# Mutating a nanobody against a Rap1a immunity protein domain

The starting design is a 125-residue nanobody set against a Rap1a immunity protein domain-containing protein from Phenylobacterium. All structures and binding changes here are computed, not measured at the bench.

Target: MLWLMALTVVTALPPPVPTHPGFVDAAQLAAICSADGPEAEGPRALCLGYVTGAVDQLLARVPGRRPATVCPPADLTPKAAVDAVMRYARFAATGKGIGAADFVRFALERAYPCPVDRSRR

Starting binder: DVQLVESGGGLVQPGGSLRLSCAASGRTSSIYTMGWFRQAPGKEREFVVAIFGGDQTIDAVSLEGRFTISRDNAKNTVYLQINSLRPEDTAVYYCASSVDEGGSLIIDAEDYDYWGQGTLVTVSS

Folding the sequences together gives this model.
Amino acid sequence: MLWLMALTVVTALPPPVPTHPGFVDAAQLAAICSADGPEAEGPRALCLGYVTGAVDQLLARVPGRRPATVCPPADLTPKAAVDAVMRYARFAATGKGIGAADFVRFALERAYPCPVDRSRR
Amino acid sequence: DVQLVESGGGLVQPGGSLRLSCAASGRTSSIYTMGWFRQAPGKEREFVVAIFGGDQTIDAVSLEGRFTISRDNAKNTVYLQINSLRPEDTAVYYCASSVDEGGSLIIDAEDYDYWGQGTLVTVSS
Repeated sequence: MLWLMALTVVTALPPPVPTHPGFVDAAQLAAICSADGPEAEGPRALCLGYVTGAVDQLLARVPGRRPATVCPPADLTPKAAVDAVMRYARFAATGKGIGAADFVRFALERAYPCPVDRSRR
Repeated sequence: DVQLVESGGGLVQPGGSLRLSCAASGRTSSIYTMGWFRQAPGKEREFVVAIFGGDQTIDAVSLEGRFTISRDNAKNTVYLQINSLRPEDTAVYYCASSVDEGGSLIIDAEDYDYWGQGTLVTVSS
């Protein structure tokens, strides 16, 4: 009986991906941003704080960072950013492996896409 | 180019389950996102579910988690598992693919580059 090691396939190793999912996942963010009723002041404040922090980080200029995928107007307001997240959450639920920061990015990419190179289409 | 071929459609009873397949061929190494859409008679095409990146998934809120996507990279195939079927799930189901990494390109049909011909799912009333 021959034991064969299938080590002949040469593949490019993907770059390292962080294994920590983040402190807030997309479902938790959607829930706090959608809160209403008499006790919603706290969750709404948490939503605003999280979304604005995530957007600030997303828009921060960092040398060597990948090209921007979100191109909001210069006068983007915190409310507009939260509205974009809430609008996205009305149509899309997350399955597995999506943190709240990625969800914010997805929402902002939809609301404020950067111009695309149409010659690739 | 990428070619997509759906299979597995048919007639099912309410409450039943069905698994659809979408086989991709051609320049499959360029695919970032594979998604499922559906179009019921007289309605616009709507997003169902997609898989992208390192097996991250997004599904339509309106479908209440009844639709699950998975993929087999060795076969360049994605699957759509449909559970607790209802008559309103009757539609032509389309597989689509996109090379772009943006999140907005997951739920909007206009941002998908390649489409299959569709497979009909009929749920008896």

Numbering runs sequentially along each chain, not by an antibody scheme. In the binder's CDR2 loop, Phe52 and Ile58 cover target Ile98 and Phe106, while Thr57, Asp59 and framework Val61 form backbone hydrogen bonds with target Gly95, Ala93 and Phe91. In CDR3, Ile107 rests against target Tyr88 and Arg110, and Glu101 and Asp108 form salt bridges with target Arg66 and Arg110. Each candidate mutates the incumbent, the best binder so far.

1. Glutamine 56 to tryptophan, aspartate 59 to methionine, serine 104 to tryptophan and aspartate 111 to tyrosine replace residues touching target Gly97, Ile98, Ala93, Glu109 and, faintly, Arg121. The binder bearing them is predicted to stick far worse than the incumbent. It has no reliable placement, so contacts cannot explain the loss.

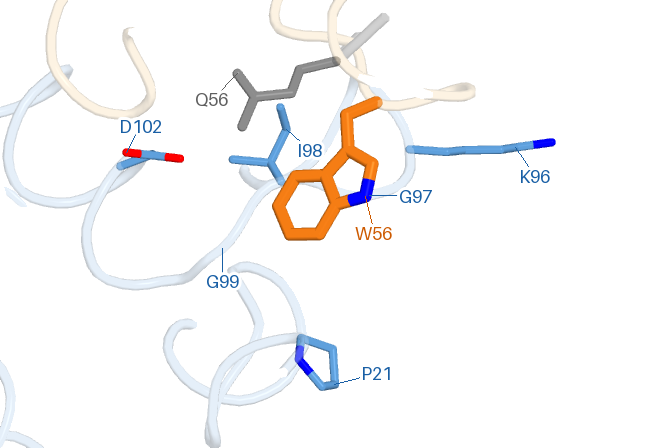
Glutamine 56 to tryptophan near target Gly97 and Ile98, with the old side chain gray, the new orange and target residues blue. The close-ups each come from a single predicted structure, whose polar contacts are dashed; some don't hold up in repeat predictions, and the text doesn't count them.

2. This candidate combines valine 99 to aspartate, glycine 103 to proline, isoleucine 107 to phenylalanine and aspartate 111 to glutamate. Only Ile107 has substantial contacts, with target Tyr88 and Arg110. If these mutations were made, binding would be expected to suffer. The pose is uncertain and the cause unresolved.

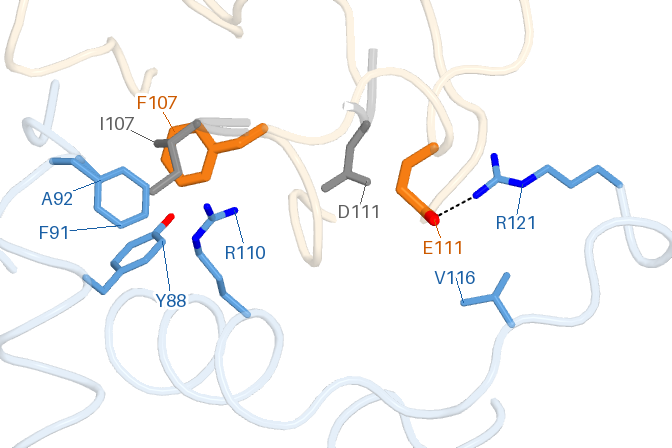
Isoleucine 107 to phenylalanine and aspartate 111 to glutamate, with target Tyr88, Arg110 and Arg121.

3. Isoleucine 106 to leucine alters a CDR3 residue with no lasting target contact. Where it is made, predicted affinity slips. No dependable structure shows why moving one branch matters.

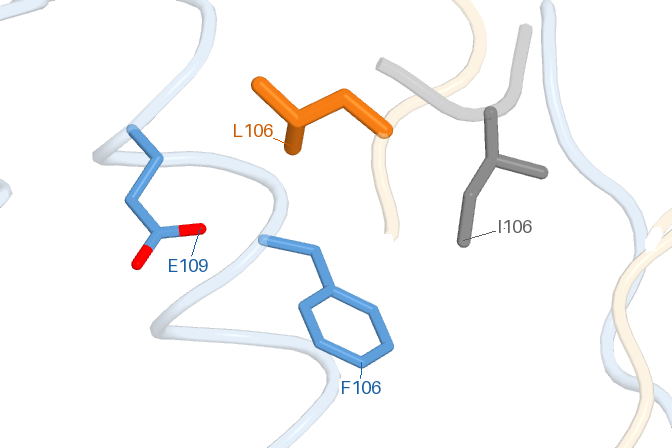
Isoleucine 106 to leucine beside target Phe106 and Glu109.

4. Isoleucine 58 to leucine comes with aspartate 100 to glutamine, glycine 103 to tyrosine and serine 104 to tyrosine. Ile58 meets target Ala92, Ile98 and Phe106; Ser104 and, lightly, Gly103 meet target Glu109. With these mutations present, the modelled hold loosens greatly. The geometry is unsettled, and no single mutation can be blamed.

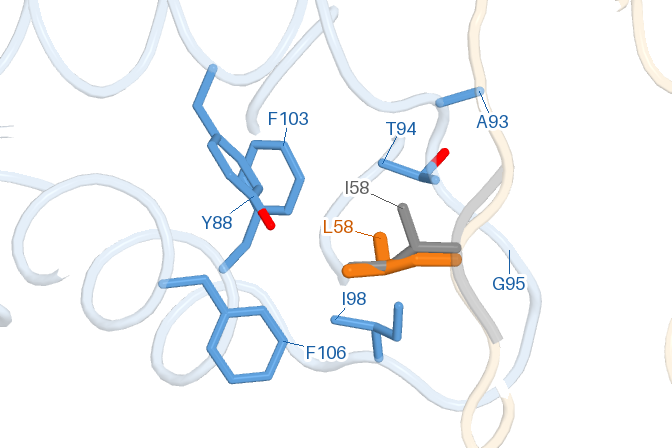
Isoleucine 58 to leucine among target Tyr88, Ile98 and Phe106.

5. Isoleucine 58 to valine alone trims the side chain lying against target Ala92, Ile98 and Phe106. Modelling suggests that this severely hinders recognition. No trustworthy pose emerges, but valine may be too short for this hydrophobic patch.

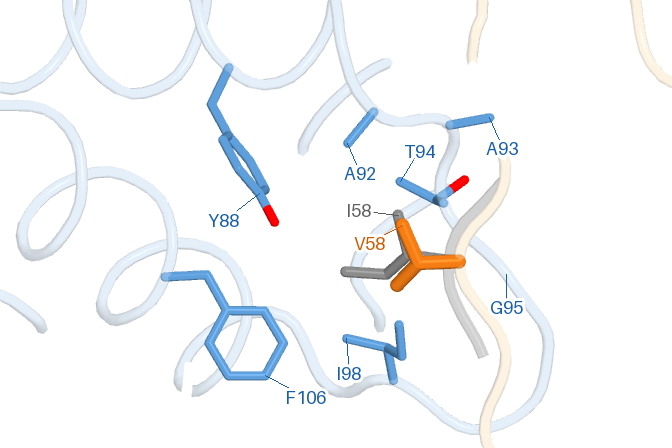
Isoleucine 58 to valine near target Ala92, Ile98 and Phe106.

6. Serine 104 to lysine puts a positive charge where serine touches target Glu109. The binder bearing it is predicted to stick less well than the incumbent. Its placement is unclear, but a nearby opposite charge evidently guarantees no gain.

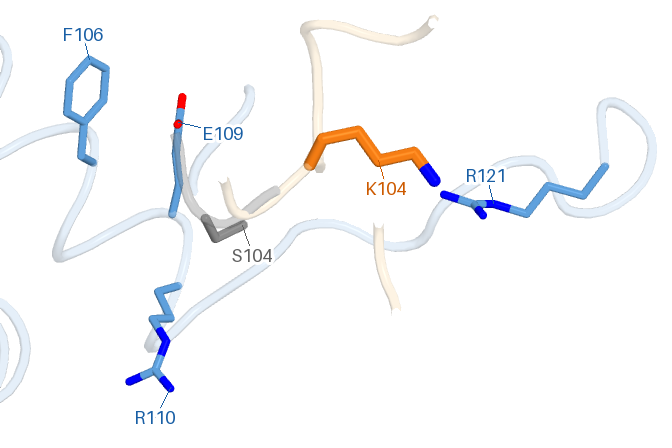
Serine 104 to lysine, overlaid on the earlier pose, with target Glu109 and Arg110.

7. Isoleucine 58 to valine returns with aspartate 59 to asparagine, glycine 103 to leucine and aspartate 113 to asparagine. The CDR2 pair contacts the target's hydrophobic patch and Ala93; the others graze target Glu109 and Arg121. If these were made, binding would be expected to fall sharply. No pose is secure, though Val58 alone could account for the loss.

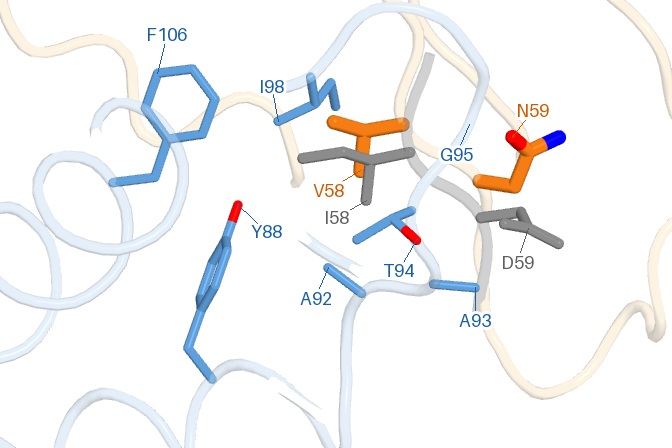
Isoleucine 58 to valine and aspartate 59 to asparagine, with target Ala93, Ile98 and Phe106.

8. Isoleucine 107 to phenylalanine, now alone, enlarges the residue against target Tyr88 and Arg110. Where it is made, computed affinity drops. The ring keeps both partners and adds target Ala92, so lost contacts are not the explanation; its bulk may fit poorly.

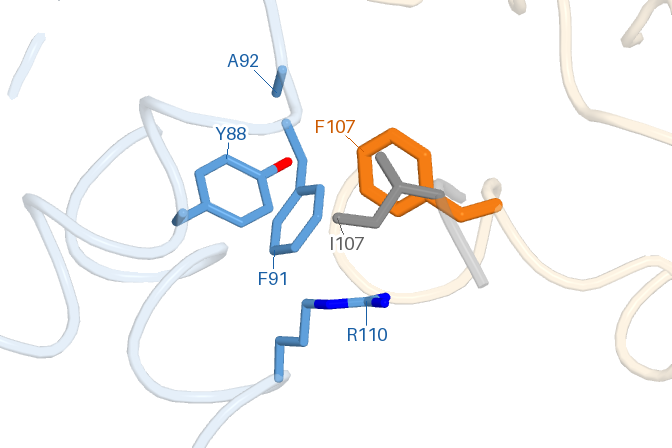
Isoleucine 107 to phenylalanine among target Tyr88, Phe91, Ala92 and Arg110.

9. Threonine 57 to serine, aspartate 59 to tryptophan, aspartate 108 to tryptophan and aspartate 111 to tyrosine come together. The originals bond to the target backbone at Gly95, Lys96 and Ala93, pair with target Arg110 and brush target Arg121. With these present, the predicted hold weakens greatly, and the starting design remains the incumbent. Removing the Asp108 salt bridge may contribute, though no reliable structure confirms it.

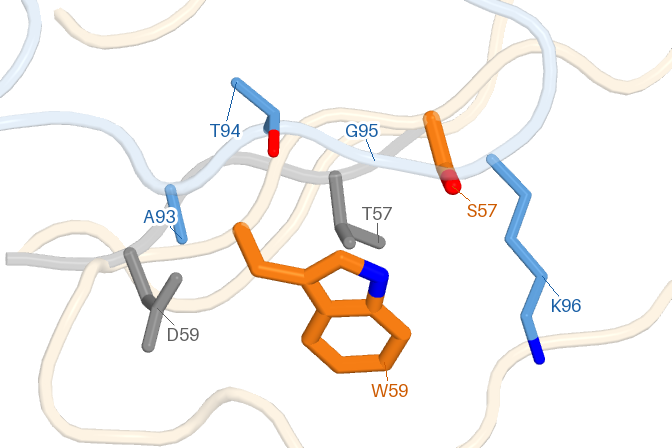
Aspartate 59 to tryptophan and threonine 57 to serine along target Ala93 to Lys96.

10. This candidate carries aspartate 59 to phenylalanine, glutamate 101 to aspartate, glycine 103 to arginine and isoleucine 107 to valine. The old residues' target partners are, in order, Ala93, Arg66, Glu109 (faintly), and Tyr88 with Arg110. Modelling suggests enhanced recognition, and all four mutations enter the incumbent. Phe59 keeps the backbone bond and adds target Gly95, while Val107 keeps its partners and adds target Phe91. Asp101 switches its salt bridge to target Arg121, and Arg103 meets target Thr69, though near the like-charged target Arg118. Elsewhere, binder Phe47 reaches target Phe91, and Ser104 bonds to target Arg105. Better packing around Phe91 may help, but no mutation is isolated.

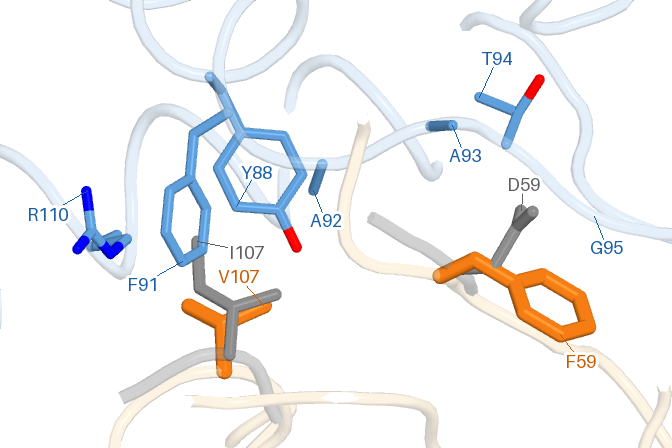
Isoleucine 107 to valine and aspartate 59 to phenylalanine, with target Tyr88, Phe91, Ala93 and Gly95.

11. Threonine 57 to methionine joins glycine 102 to aspartate, serine 104 to proline and isoleucine 106 to leucine. Thr57 bonds to target Gly95 and Lys96, Gly102 makes only glancing contacts, Ser104 bonds to target Arg105 and Glu109, and Ile106 now touches target Phe106. The binder bearing all four is predicted to stick better and becomes the incumbent. Met57 keeps the Gly95 bond, Leu106 keeps its partner, Pro104 gives up serine's bonds, and Asp102 pairs with target Arg66. Binder Ile58 trades target Phe106 for Thr94, and binder Gln56 leaves target Gly97. The new salt bridge or a stiffer loop may outweigh the losses. Leu106 was unfavorable alone, so either its context matters or its companions compensate.

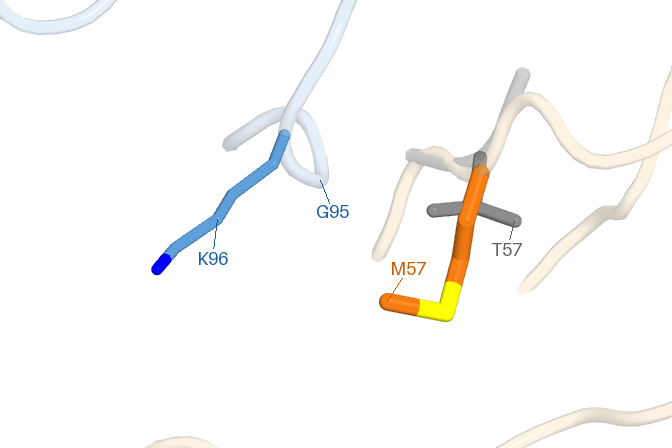
Threonine 57 to methionine beside target Gly95 and Lys96.

12. Isoleucine 58 to leucine, aspartate 102 to tyrosine, leucine 106 to proline and valine 107 to tyrosine alter the salt bridge to target Arg66 and packing around target Tyr88, Phe91 and Phe106. If these were made, binding would be expected to suffer badly. The pose is indeterminate, although Leu58 and an aromatic residue at binder position 107 both echo earlier losses.

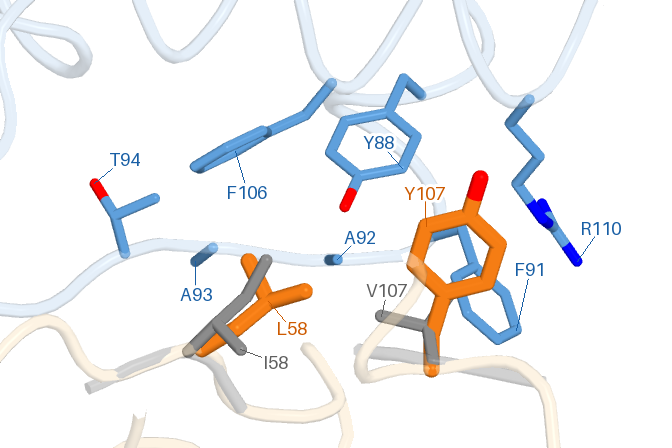
Valine 107 to tyrosine and isoleucine 58 to leucine, overlaid on the earlier pose, with target Tyr88, Phe91 and Ala92.

13. Phenylalanine 52 to leucine replaces the ring covering target Ile98 and Phe106. Where it is made, predicted affinity falls steeply. Leu52 reaches only Phe106. Binder Ile58 shifts from target Tyr88 to Ile98, and Phe47 loses target Phe91, although Gln56 regains target Gly97. The ring probably both fills this patch and positions the rest of the interface.

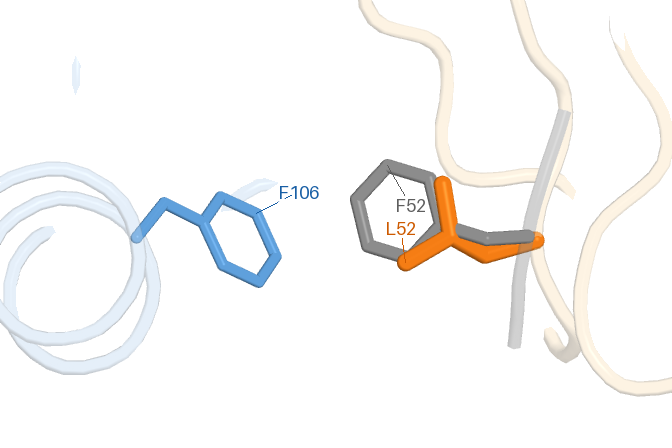
Phenylalanine 52 to leucine beside target Phe106, with the old binder overlaid on the new pose.

14. Methionine 57 to threonine, phenylalanine 59 to aspartate and proline 104 to serine restore starting residues, alongside valine 107 to phenylalanine. The CDR2 pair lines target Ala93 to Gly95, Pro104 skims the surface, and Val107 meets target Tyr88, Phe91 and Arg110. With these present, the computed hold loosens greatly. No placement is convincing, but Phe107, unfavorable alone earlier, is a suspect.

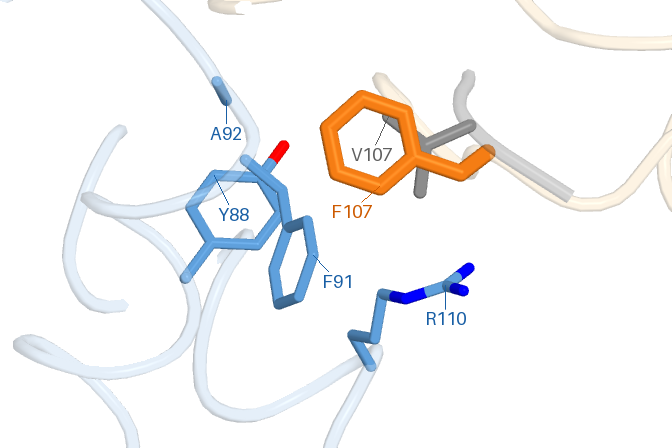
Valine 107 to phenylalanine near target Tyr88, Phe91 and Arg110.

15. Phenylalanine 52 to lysine, isoleucine 58 to asparagine, valine 107 to isoleucine and aspartate 108 to tyrosine change residues contacting target Ile98, Phe106, Tyr88, Phe91 and Arg110. Modelling suggests much poorer recognition. The geometry is unresolved, but polar groups in a hydrophobic patch and a lost salt bridge are plausible costs.

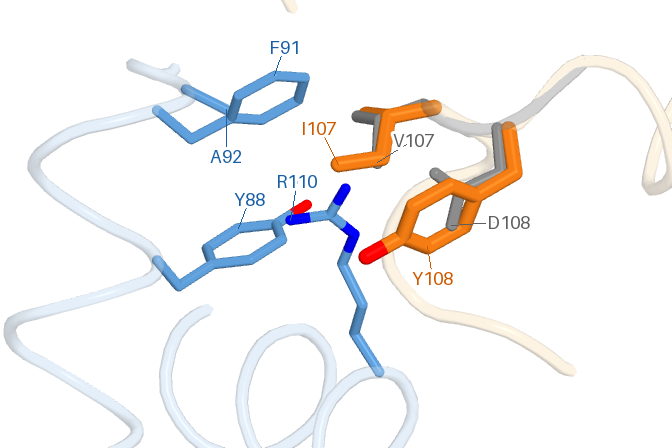
Valine 107 to isoleucine and aspartate 108 to tyrosine, overlaid on the earlier pose, with target Tyr88 and Arg110.

16. Aspartate 111 to glycine removes a CDR3 side chain from a residue that only brushes target Arg121. The binder bearing it is predicted to stick better and becomes the incumbent. Gly111 has no lasting target contact, but Asp108 now nestles against target Arg110 as well as pairing with its charge. Glycine's flexibility may let the loop settle closer.

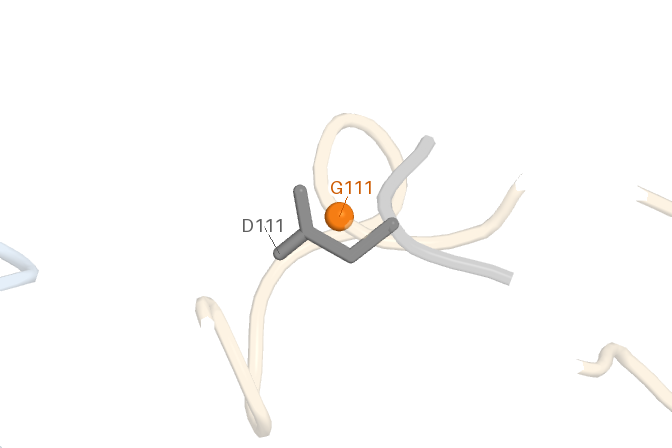
Aspartate 111 to glycine, with no target residue near enough to draw.

Candidate 16 is the best design overall, carrying the mutations of candidates 10, 11 and 16. It is predicted to bind far better than the start, with a confidently modelled interface.

Final binder: DVQLVESGGGLVQPGGSLRLSCAASGRTSSIYTMGWFRQAPGKEREFVVAIFGGDQMIFAVSLEGRFTISRDNAKNTVYLQINSLRPEDTAVYYCASSVDDDRPLLVDAEGYDYWGQGTLVTVSS

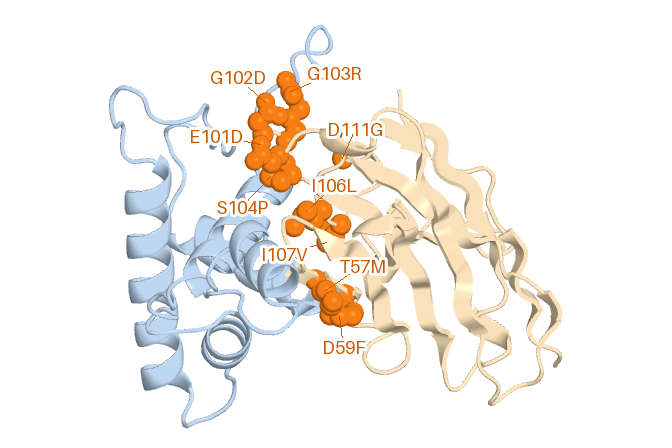
The final complex, with the target pale blue, the binder pale orange and side chains that differ from the start as orange spheres.

The predictions favor a binder that covers the target's hydrophobic surface with closely fitted side chains. Single mutations give the clearest support to aromatic Phe52, against target Ile98 and Phe106, and to Ile58, which ends up against target Tyr88, Ala92 and Thr94. Binder positions 57, 59 and 61 pair with the target backbone, so their alignment probably matters, while Phe47 and a compact Val107 meet target Phe91.

In CDR3, they favor an acidic residue at 108 facing target Arg110, with glycine at 111. Binder Asp102 also finds an arginine, though its partner shifts from target Arg66 to Arg120 in the final model, making that pairing less certain. They argue against smaller side chains at binder positions 52 and 58, an aromatic ring at 107 and lysine at 104.